Client: What chemical problem does this site on CutA, the divalent-cation tolerance protein from Verrucomicrobiota, pose for a nanobody?

Consultant: Its helices and loops mix acidic and basic side chains with small nonpolar patches. A binder has to cover those patches without stranding charged groups away from water or a partner. Every structure and outcome we discuss is computed, and none is measured.

Client: The target sequence is: MKLALTTFATQEEAAAVVRQLLEERVIACGTILPPARSLYVWHGKVEDSTESVVLLKTGASRLDDLRERLLALHPYDTPEFVVLDPETASPAYLAWVRQSCGE

The starting nanobody is: QVQLVESGGGLVQAGGSLRLSCAASGFTSAILSMAWYRQAPGKEREWVAAIYILDDSIKYADSVKGRFTISRDNAKNTVYLQMNSLKPEDTAVYYCYVLSKNKYWGQGTQVTVSA

Predicted starting complex, target first:
């Protein structure tokens, strides 16, 4: 399985995109974390914004499809898409993730 | 072919009102959300208001709550933004955004609020 991090301006925006990704079976789960503060430099200034972080869970074979669909659905021109590779997962959970993505 | 046609922008004095509209056509998949974004010079594009169709929720950015109203004509796939009590800080290009099977952006309409 693979994990992917992405961010949205609002919880509701995140939920709309996660629902579409679930319907397409390119993810098994999308966890929308509580609103977070993001600090970063933009045009020479430190910006401080509220964002919704999403943890996506998918099968390893679906990662390229997930990347394409997220880019097509996400309102940002260059959305965050950071992939994490779990060292291990429980066998039952891994089986559920794989089945949910049609693996 | 999907099209988003925005209208209603212009020049207005502070305290005035404008109504933006965005007519959406050519969609073959369900519309999931309709939203307005804006971009002021030298700033990132920012979310303003949205309608989330599946759960019938409407949300506003804090900077516009109580002044702006988003609405939708269900028969016409048209989204509106009623902007009241306008401030110079509201000056931006306003973009219509529709989420369906893909994201779609309008061309943008300029709103200028003079002091």
């Amino acid at each position: 399985m693979k994990l992917a991090l992405t961010t949205f301006a609002t919880q509701e925006e995140a939920a709309a995109v996660v629902r579409q990704l679930l319907e397409e079976r390119v993810i098994a789960c999308g966890t929308i974390l509580p609103p977070a503060r993001s600090l970063y430099v933009w045009h020479g200034k430190v910006e401080d914004s509220t964002e919704s972080v999403v943890l996506l869970k998918t099968g390893a074979s679906r990662l390229d499809d997930l990347r394409e669909r997220l880019l097509a659905l996400h309102p940002y021109d260059t959305p965050e898409f950071v992939v994490l590779d779990p060292e291990t997962a429980s066998p039952a959970y891994l089986a559920w993730v794989r089945q949910s993505c049609g693996e | 072919q999907v099209q988003l046609v925005e209208s209603g922008g212009g020049l207005v004095q502070a305290g005035g009102s404008l109504r933006l509209s965005c007519a959406a056509s050519g969609f073959t998949s369900a519309i999931l959300s309709m939203a307005w974004y804006r971009q002021a010079p030298g700033k990132e594009r920012e979310w303003v208001a949205a309608i989330y169709i599946l759960d019938d929720s409407i949300k506003y950015a804090d900077s516009v709550k109580g002044r702006f109203t988003i609405s939708r004509d269900n028969a016409k796939n048209t989204v509106y933004l009623q902007m009241n009590s306008l401030k110079p800080e509201d000056t931006a290009v306003y973009y219509c955004y529709v989420l369906s099977k893909n994201k779609y952006w309008g061309q943008g309409t300029q709103v200028t609020v003079s002091a």

Consultant: Numbering runs sequentially along each chain, without an antibody scheme. Each candidate carries mutations in the nanobody and is compared with the template, the best design so far.

Client: In the binder, CDR2's Asp55 forms a salt bridge with the target's Arg19, and CDR3's Leu99 rests on Ala16 and Leu73. Does D55E+L99I undermine what the template does well?

Consultant: Yes, severely, the predictions say, and no reliable pose emerges. Glutamate adds length and isoleucine branches nearer the backbone, so either could disturb the fit despite the similar chemistry.

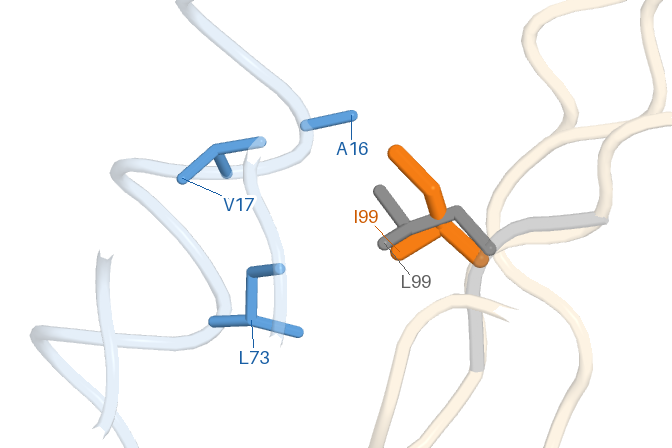
L99I beside target Ala16, Val17 and Leu73, with the old side chain gray, the new one orange and target residues blue. Only one of the repeated predictions is pictured each time, with dashes for its possible hydrogen bonds; the text goes by what most predictions agree on, which may be fewer bonds.

Client: CDR2's Tyr52 hydrogen-bonds to the target's Thr10 and lies against Glu12 and Glu13. CDR3's Tyr97 bonds to the Leu73 backbone and touches Pro75. Would you expect Y52V+Y97A to help?

Consultant: No, it should hinder engagement greatly. The complex cannot be modelled with confidence, plausibly because losing both rings removes broad contact surfaces along with their hydrogen bonds.

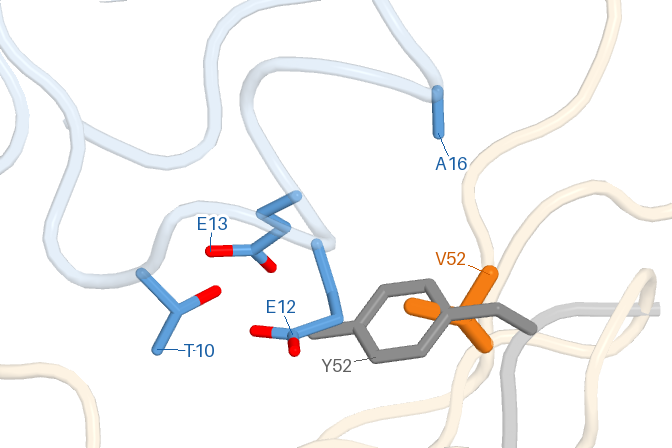
Y52V with target Thr10, Glu12, Glu13 and Ala16.

Client: Asn102 in CDR3 hydrogen-bonds to the target's Arg69. Is N102G predicted to be an improvement?

Consultant: No, a large predicted step backward, with no dependable placement. This mutation comes alone, so the position itself matters. Glycine probably costs the bond to arginine and may also loosen the loop.

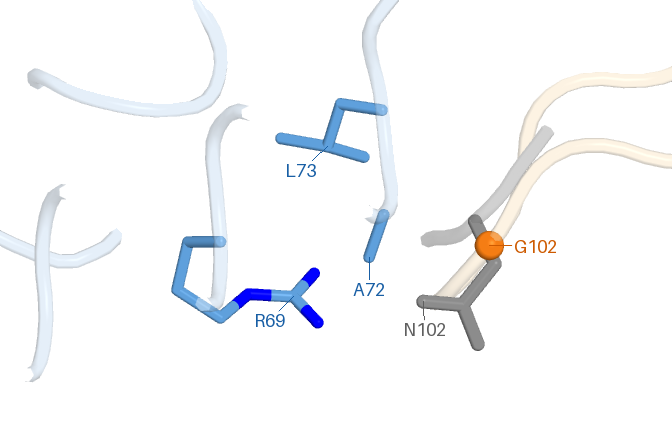
N102G with target Arg69, Ala72 and Leu73.

Client: Would Y52S+D55R be a gain or a loss, given Tyr52's contacts with the target's Thr10, Glu12 and Glu13, and Asp55's bridge to Arg19?

Consultant: A heavy predicted loss, leaving the pose uncertain. Serine cannot cover what a ring covers, and the new arginine could repel the target's Arg19. Their effects cannot be separated.

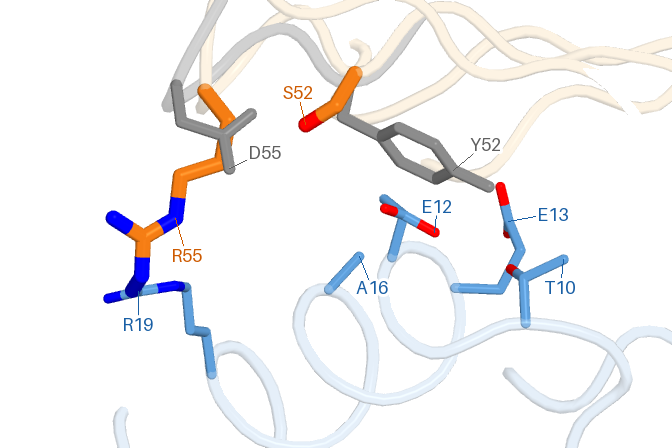
Y52S+D55R with target Thr10, Glu12, Glu13, Ala16 and Arg19.

Client: How would D55Y alone, replacing the partner of the target's Arg19, change engagement?

Consultant: It leaves predicted engagement about unchanged, so the template stays. Tyr55 hydrogen-bonds to the backbone of the target's Ala15 and lies over Ala15 and Ala16. Those contacts apparently compensate for the salt bridge, suggesting that an acid is optional here.

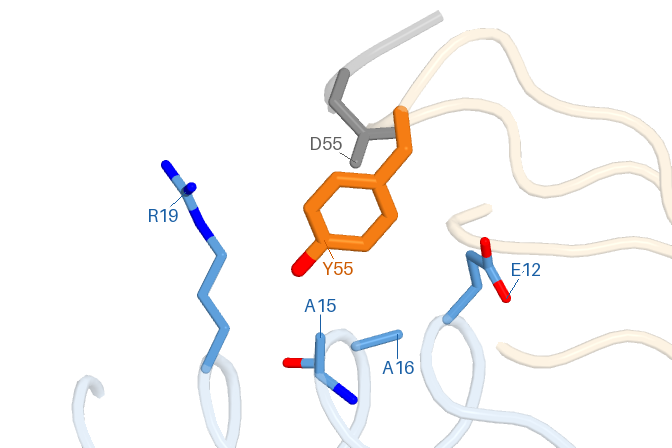
D55Y with target Glu12, Ala15, Ala16 and Arg19.

Client: Y52L+D55A replaces the ring by the target's Thr10, Glu12 and Glu13 and the acid by Arg19. Does it undermine the template?

Consultant: Yes, predicted binding falls sharply, without a credible pose. Leucine is nonpolar but lacks a flat face, and alanine probably offers too little to replace the bridge as tyrosine does.

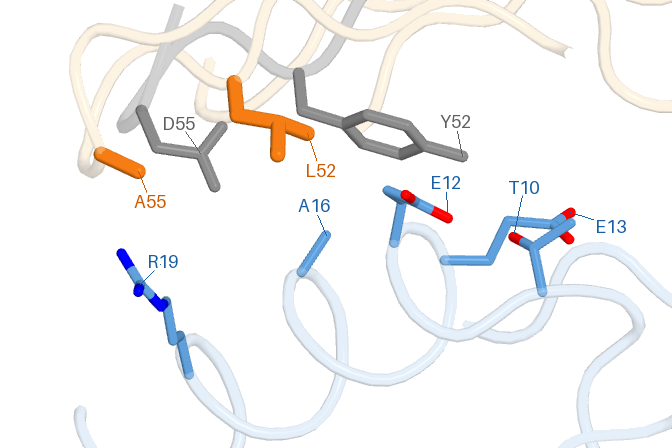
Y52L+D55A with target Thr10, Glu12, Glu13, Ala16 and Arg19.

Client: Lys101 in CDR3 hydrogen-bonds through its backbone to the target's Arg69. Would you expect K101S to help?

Consultant: Yes, it should help, and this candidate becomes the template. Ser101 keeps the same backbone bond, so the contacts do not explain the gain. Removing a long, positively charged side chain near arginine may ease repulsion or crowding.

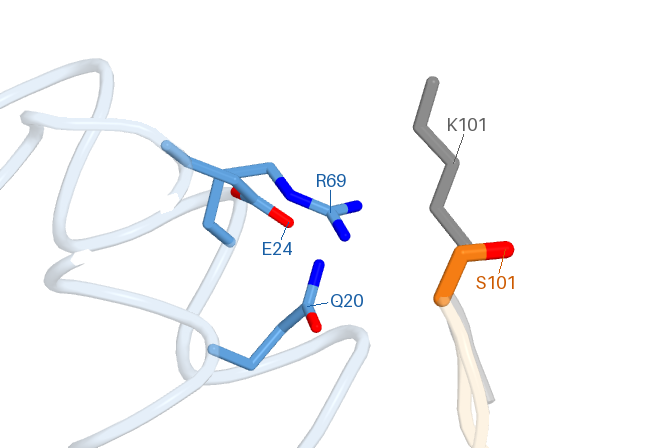
K101S with target Gln20, Glu24 and Arg69.

Client: CDR1's Ala30 and Ser33 have no lasting target contacts, while Ser101 has that backbone bond to Arg69. Is A30P+S33D+S101K an improvement?

Consultant: No, it is predicted to be far worse, with no trustworthy pose. It undoes the serine gain, while proline may constrain CDR1 and aspartate may bring unwelcome charge toward the target's glutamates.

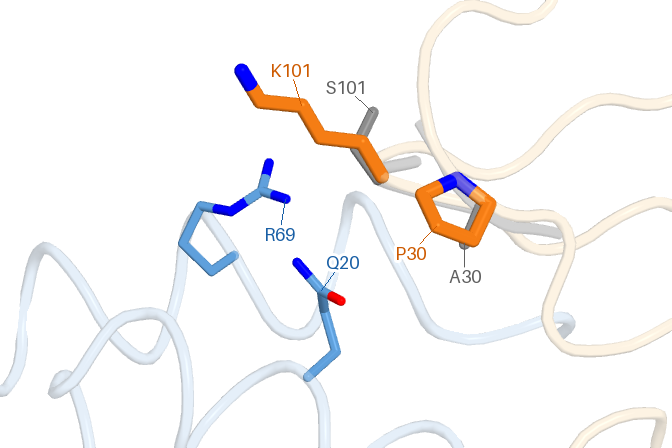
S101K and A30P, laid onto the template's pose, with target Gln20 and Arg69.

Client: In the current template, CDR2's Leu54 only grazes the target's Arg19, and Asp55 no longer holds a steady contact. Would L54V+D55E be a gain or a loss?

Consultant: A predicted gain, and both mutations carry forward. Val54 settles against Arg19, and Glu55 forms a salt bridge with it. A shorter nonpolar residue beside a longer acid may fit the arginine better, though neither earns separate credit. Glutamate here is evidently tolerable, which casts suspicion on isoleucine in D55E+L99I.

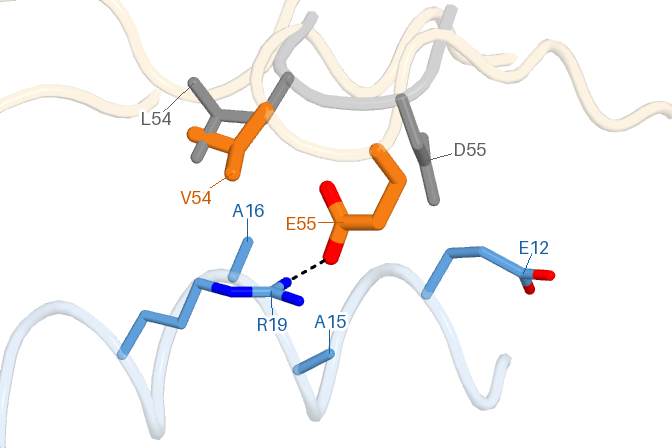
L54V+D55E with target Glu12, Ala15, Ala16 and Arg19.

Client: CDR1's Leu32 touches the target's Gln20, Ser33 makes no steady contact, and Tyr52 bonds to Thr10 while covering Glu12 and Glu13. How would L32M+S33I+Y52F change engagement?

Consultant: It strengthens predicted engagement, giving a new template. Met32 reaches the target's Ala16 as well as Gln20, and Ile33 sits against Glu13 and Ala16. Phe52 covers Thr10, Glu12 and Glu13 without the hydrogen bond. Together they probably bury more of the helix, including the glutamates' carbon stems.

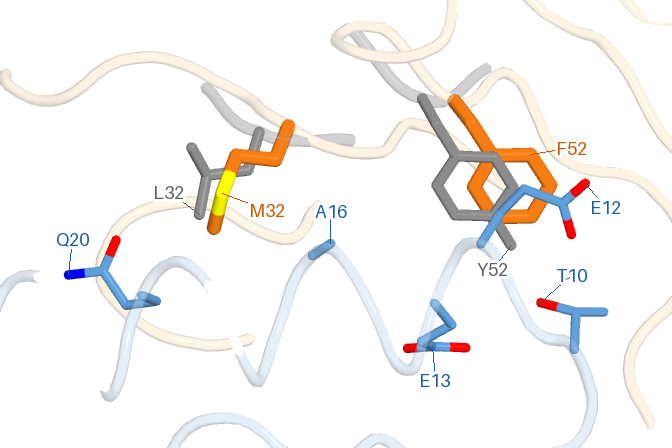
Y52F and L32M with target Thr10, Glu12, Glu13, Ala16 and Gln20.

Client: Does I33T+F52Y+S101K undermine the template? It changes Ile33 on the target's Glu13 and Ala16, Phe52 on Thr10, Glu12 and Glu13, and Ser101, backbone-bonded to Arg69.

Consultant: Yes, substantially, in the predictions. Thr33 merely brushes Ala16, although Tyr52 regains the Thr10 bond, Lys101 keeps the backbone bond, and the binder's Leu99 picks up Ala16. Thinner nonpolar coverage and the returning lysine are both plausible causes.

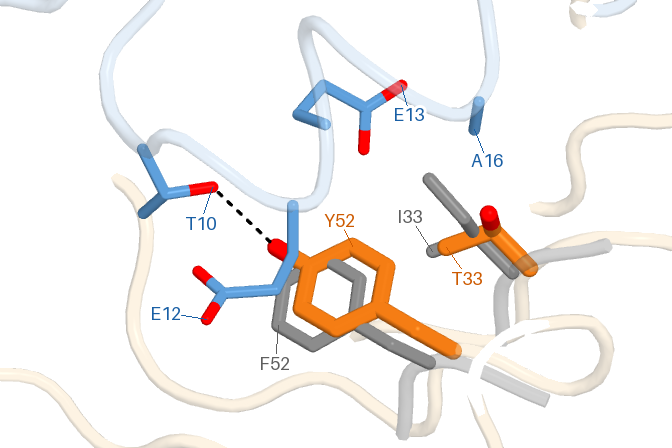
F52Y and I33T with target Thr10, Glu12, Glu13 and Ala16.

Client: CDR2's Lys59 lies along the target's Glu12 and forms a salt bridge with it. Would you expect K59Y to help?

Consultant: No, it should hinder engagement badly, and no convincing pose remains. Tyrosine cannot balance the glutamate's charge and may be too bulky. Unlike the original bridge at position 55, this one seems hard to trade for a ring.

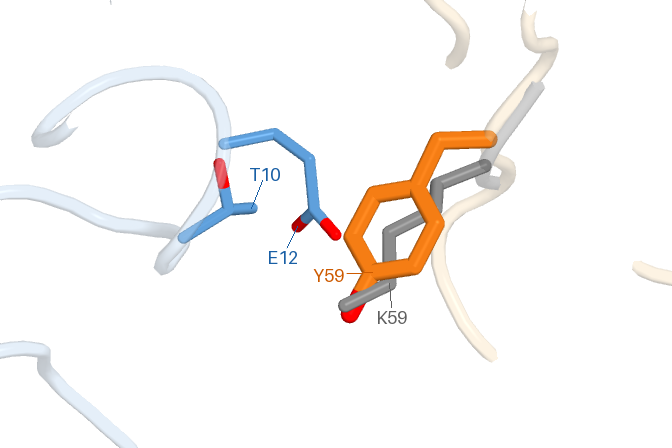
K59Y with target Thr10 and Glu12.

Client: Leu99 rests on the target's Leu73, and its CDR3 neighbor Ser100 skims Gln20 and Leu73. Is L99F+S100Y an improvement?

Consultant: No, a major predicted setback. Phe99 reaches Ala16, Val17 and Leu73, but Tyr100 finds no stable contact. The binder's Met32 loses Gln20, and both Ser101 and Asn102 lose their bonds to Arg69. The added bulk seemingly buys local packing by displacing neighboring contacts.

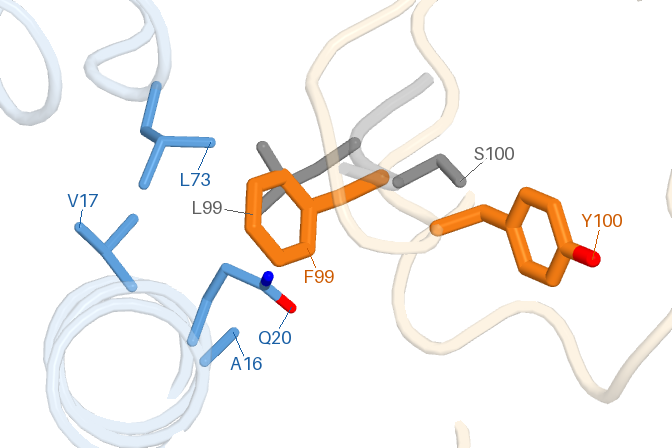
L99F+S100Y with target Ala16, Val17, Gln20 and Leu73.

Client: Would S100K alone be a gain or a loss, given how lightly Ser100 meets the target's Gln20 and Leu73?

Consultant: A large predicted loss. Lys100 makes the same faint contacts, so they offer no explanation. Extra positive charge or a changed loop shape might be responsible.

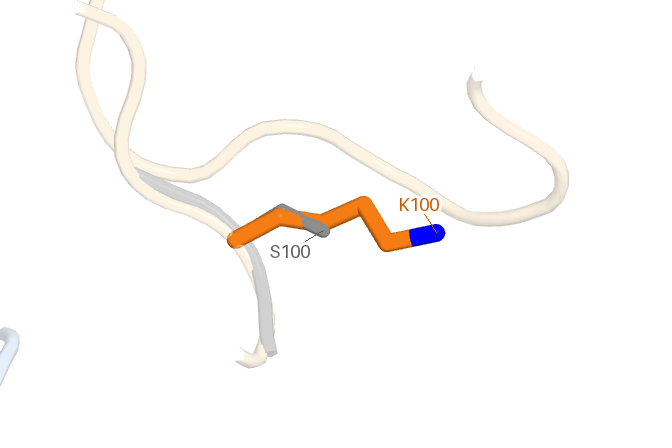
S100K, with no target residue close enough to be drawn.

Client: The binder's Glu55 now leans on the target's Glu12, and Tyr97 bonds to Glu13 while touching Pro75. CDR3's Lys103 hydrogen-bonds to the backbones of Leu71, Ala72, His74 and Tyr76 and packs against Ala72, Leu73 and His74. How would E55N+Y97F+K103L change engagement?

Consultant: It greatly weakens predicted engagement, and the placement becomes unreliable. Lysine's amine suits the backbone carbonyls exposed where a helix ends, and leucine cannot bond to them. That is a likely cause, but Tyr97's hydroxyl and Glu55's charge disappear too.

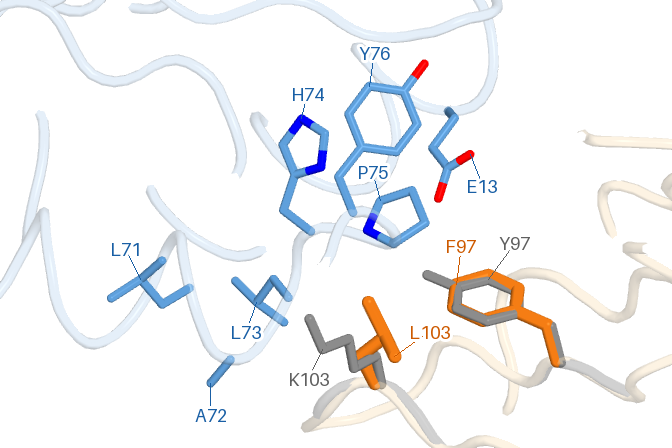
K103L and Y97F, laid onto the template's pose, with target Glu13, Leu71, Ala72, Leu73, His74, Pro75 and Tyr76.

Client: Phe52 covers the target's Thr10, Glu12 and Glu13, and Tyr97 engages Glu13 and Pro75. Does F52M+Y97G undermine the template?

Consultant: Yes, markedly, by prediction, with no secure pose. Flexible methionine may substitute poorly for a rigid ring, and glycine likely leaves a gap beside Pro75.

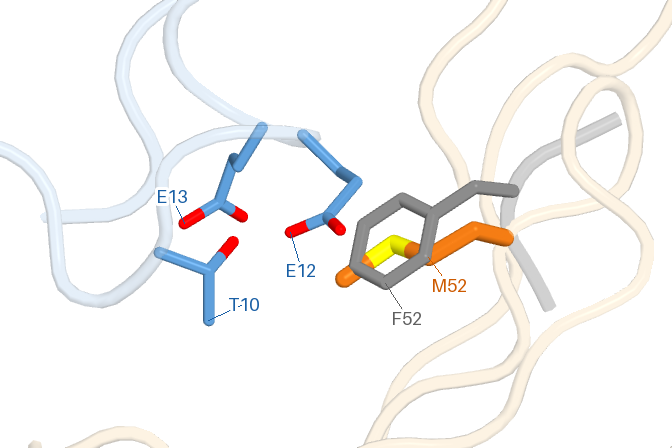
F52M with target Thr10, Glu12 and Glu13.

Client: Ile33 packs against the target's Glu13 and Ala16, Glu55 touches Glu12, and Ser101's backbone bonds to Arg69. Would you expect I33Y+E55N+S101W to help?

Consultant: No, it should hinder engagement considerably, and the complex again lacks a reliable model. Large rings may crowd positions 33 and 101, although the asparagine could also contribute.

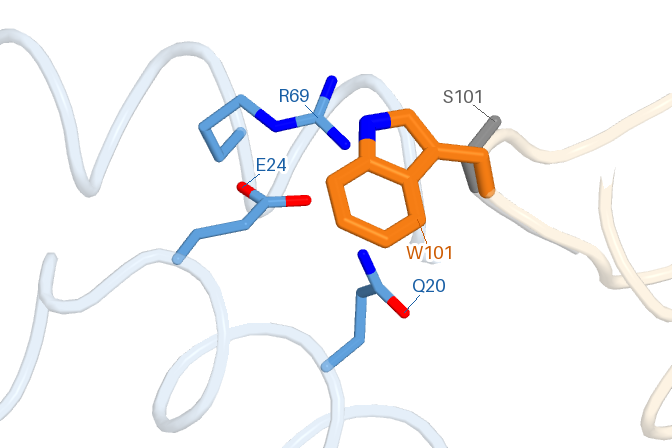
S101W, laid onto the template's pose, with target Gln20, Glu24 and Arg69.

Client: Which design comes out best overall?

Consultant: The one carrying L32M+S33I+Y52F+L54V+D55E+K101S. It is predicted to bind far better than the start, with moderate confidence in the interface. Its sequence is: QVQLVESGGGLVQAGGSLRLSCAASGFTSAIMIMAWYRQAPGKEREWVAAIFIVEDSIKYADSVKGRFTISRDNAKNTVYLQMNSLKPEDTAVYYCYVLSSNKYWGQGTQVTVSA

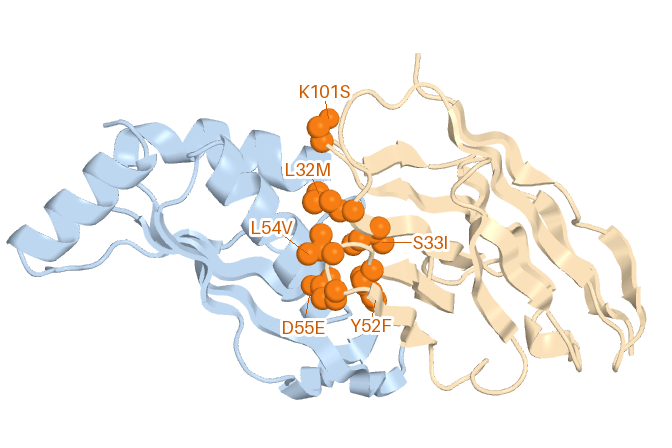
The whole final complex, with the target pale blue, the binder pale orange and side chains that differ from the start as orange spheres.

Client: So what does this target want from a binder?

Consultant: The predictions favor nonpolar coverage of the target's Thr10 to Gln20 stretch: binder Met32, Ile33, Val54 and a ring at 52, though these are only assessed in combinations. Binder Lys59 supplies the charge partner for Glu12. Position 55 seems more adaptable, since tyrosine is tolerated and Glu55 ends up against Glu12 without its Arg19 bridge.

In CDR3, they favor Leu99 on the target's Leu73, small residues at 100 and 101, Asn102 bonding to Arg69, and Lys103 bonding to the backbone from Leu71 to Tyr76. Binder Tyr97 and framework Tyr37 each engage Glu13 and Pro75. The unchanged framework residues Glu44, Trp47 and Trp105 meet the target's Trp42, Thr10 and Pro75, respectively.

The clearest things to avoid, each isolated by a single mutation, are tyrosine at 59, glycine at 102 and lysine at 100 or 101. With less certainty, the predictions also discourage removing the rings at 52 and 97, replacing Lys103, or adding aromatic bulk at 33 and 99 to 101.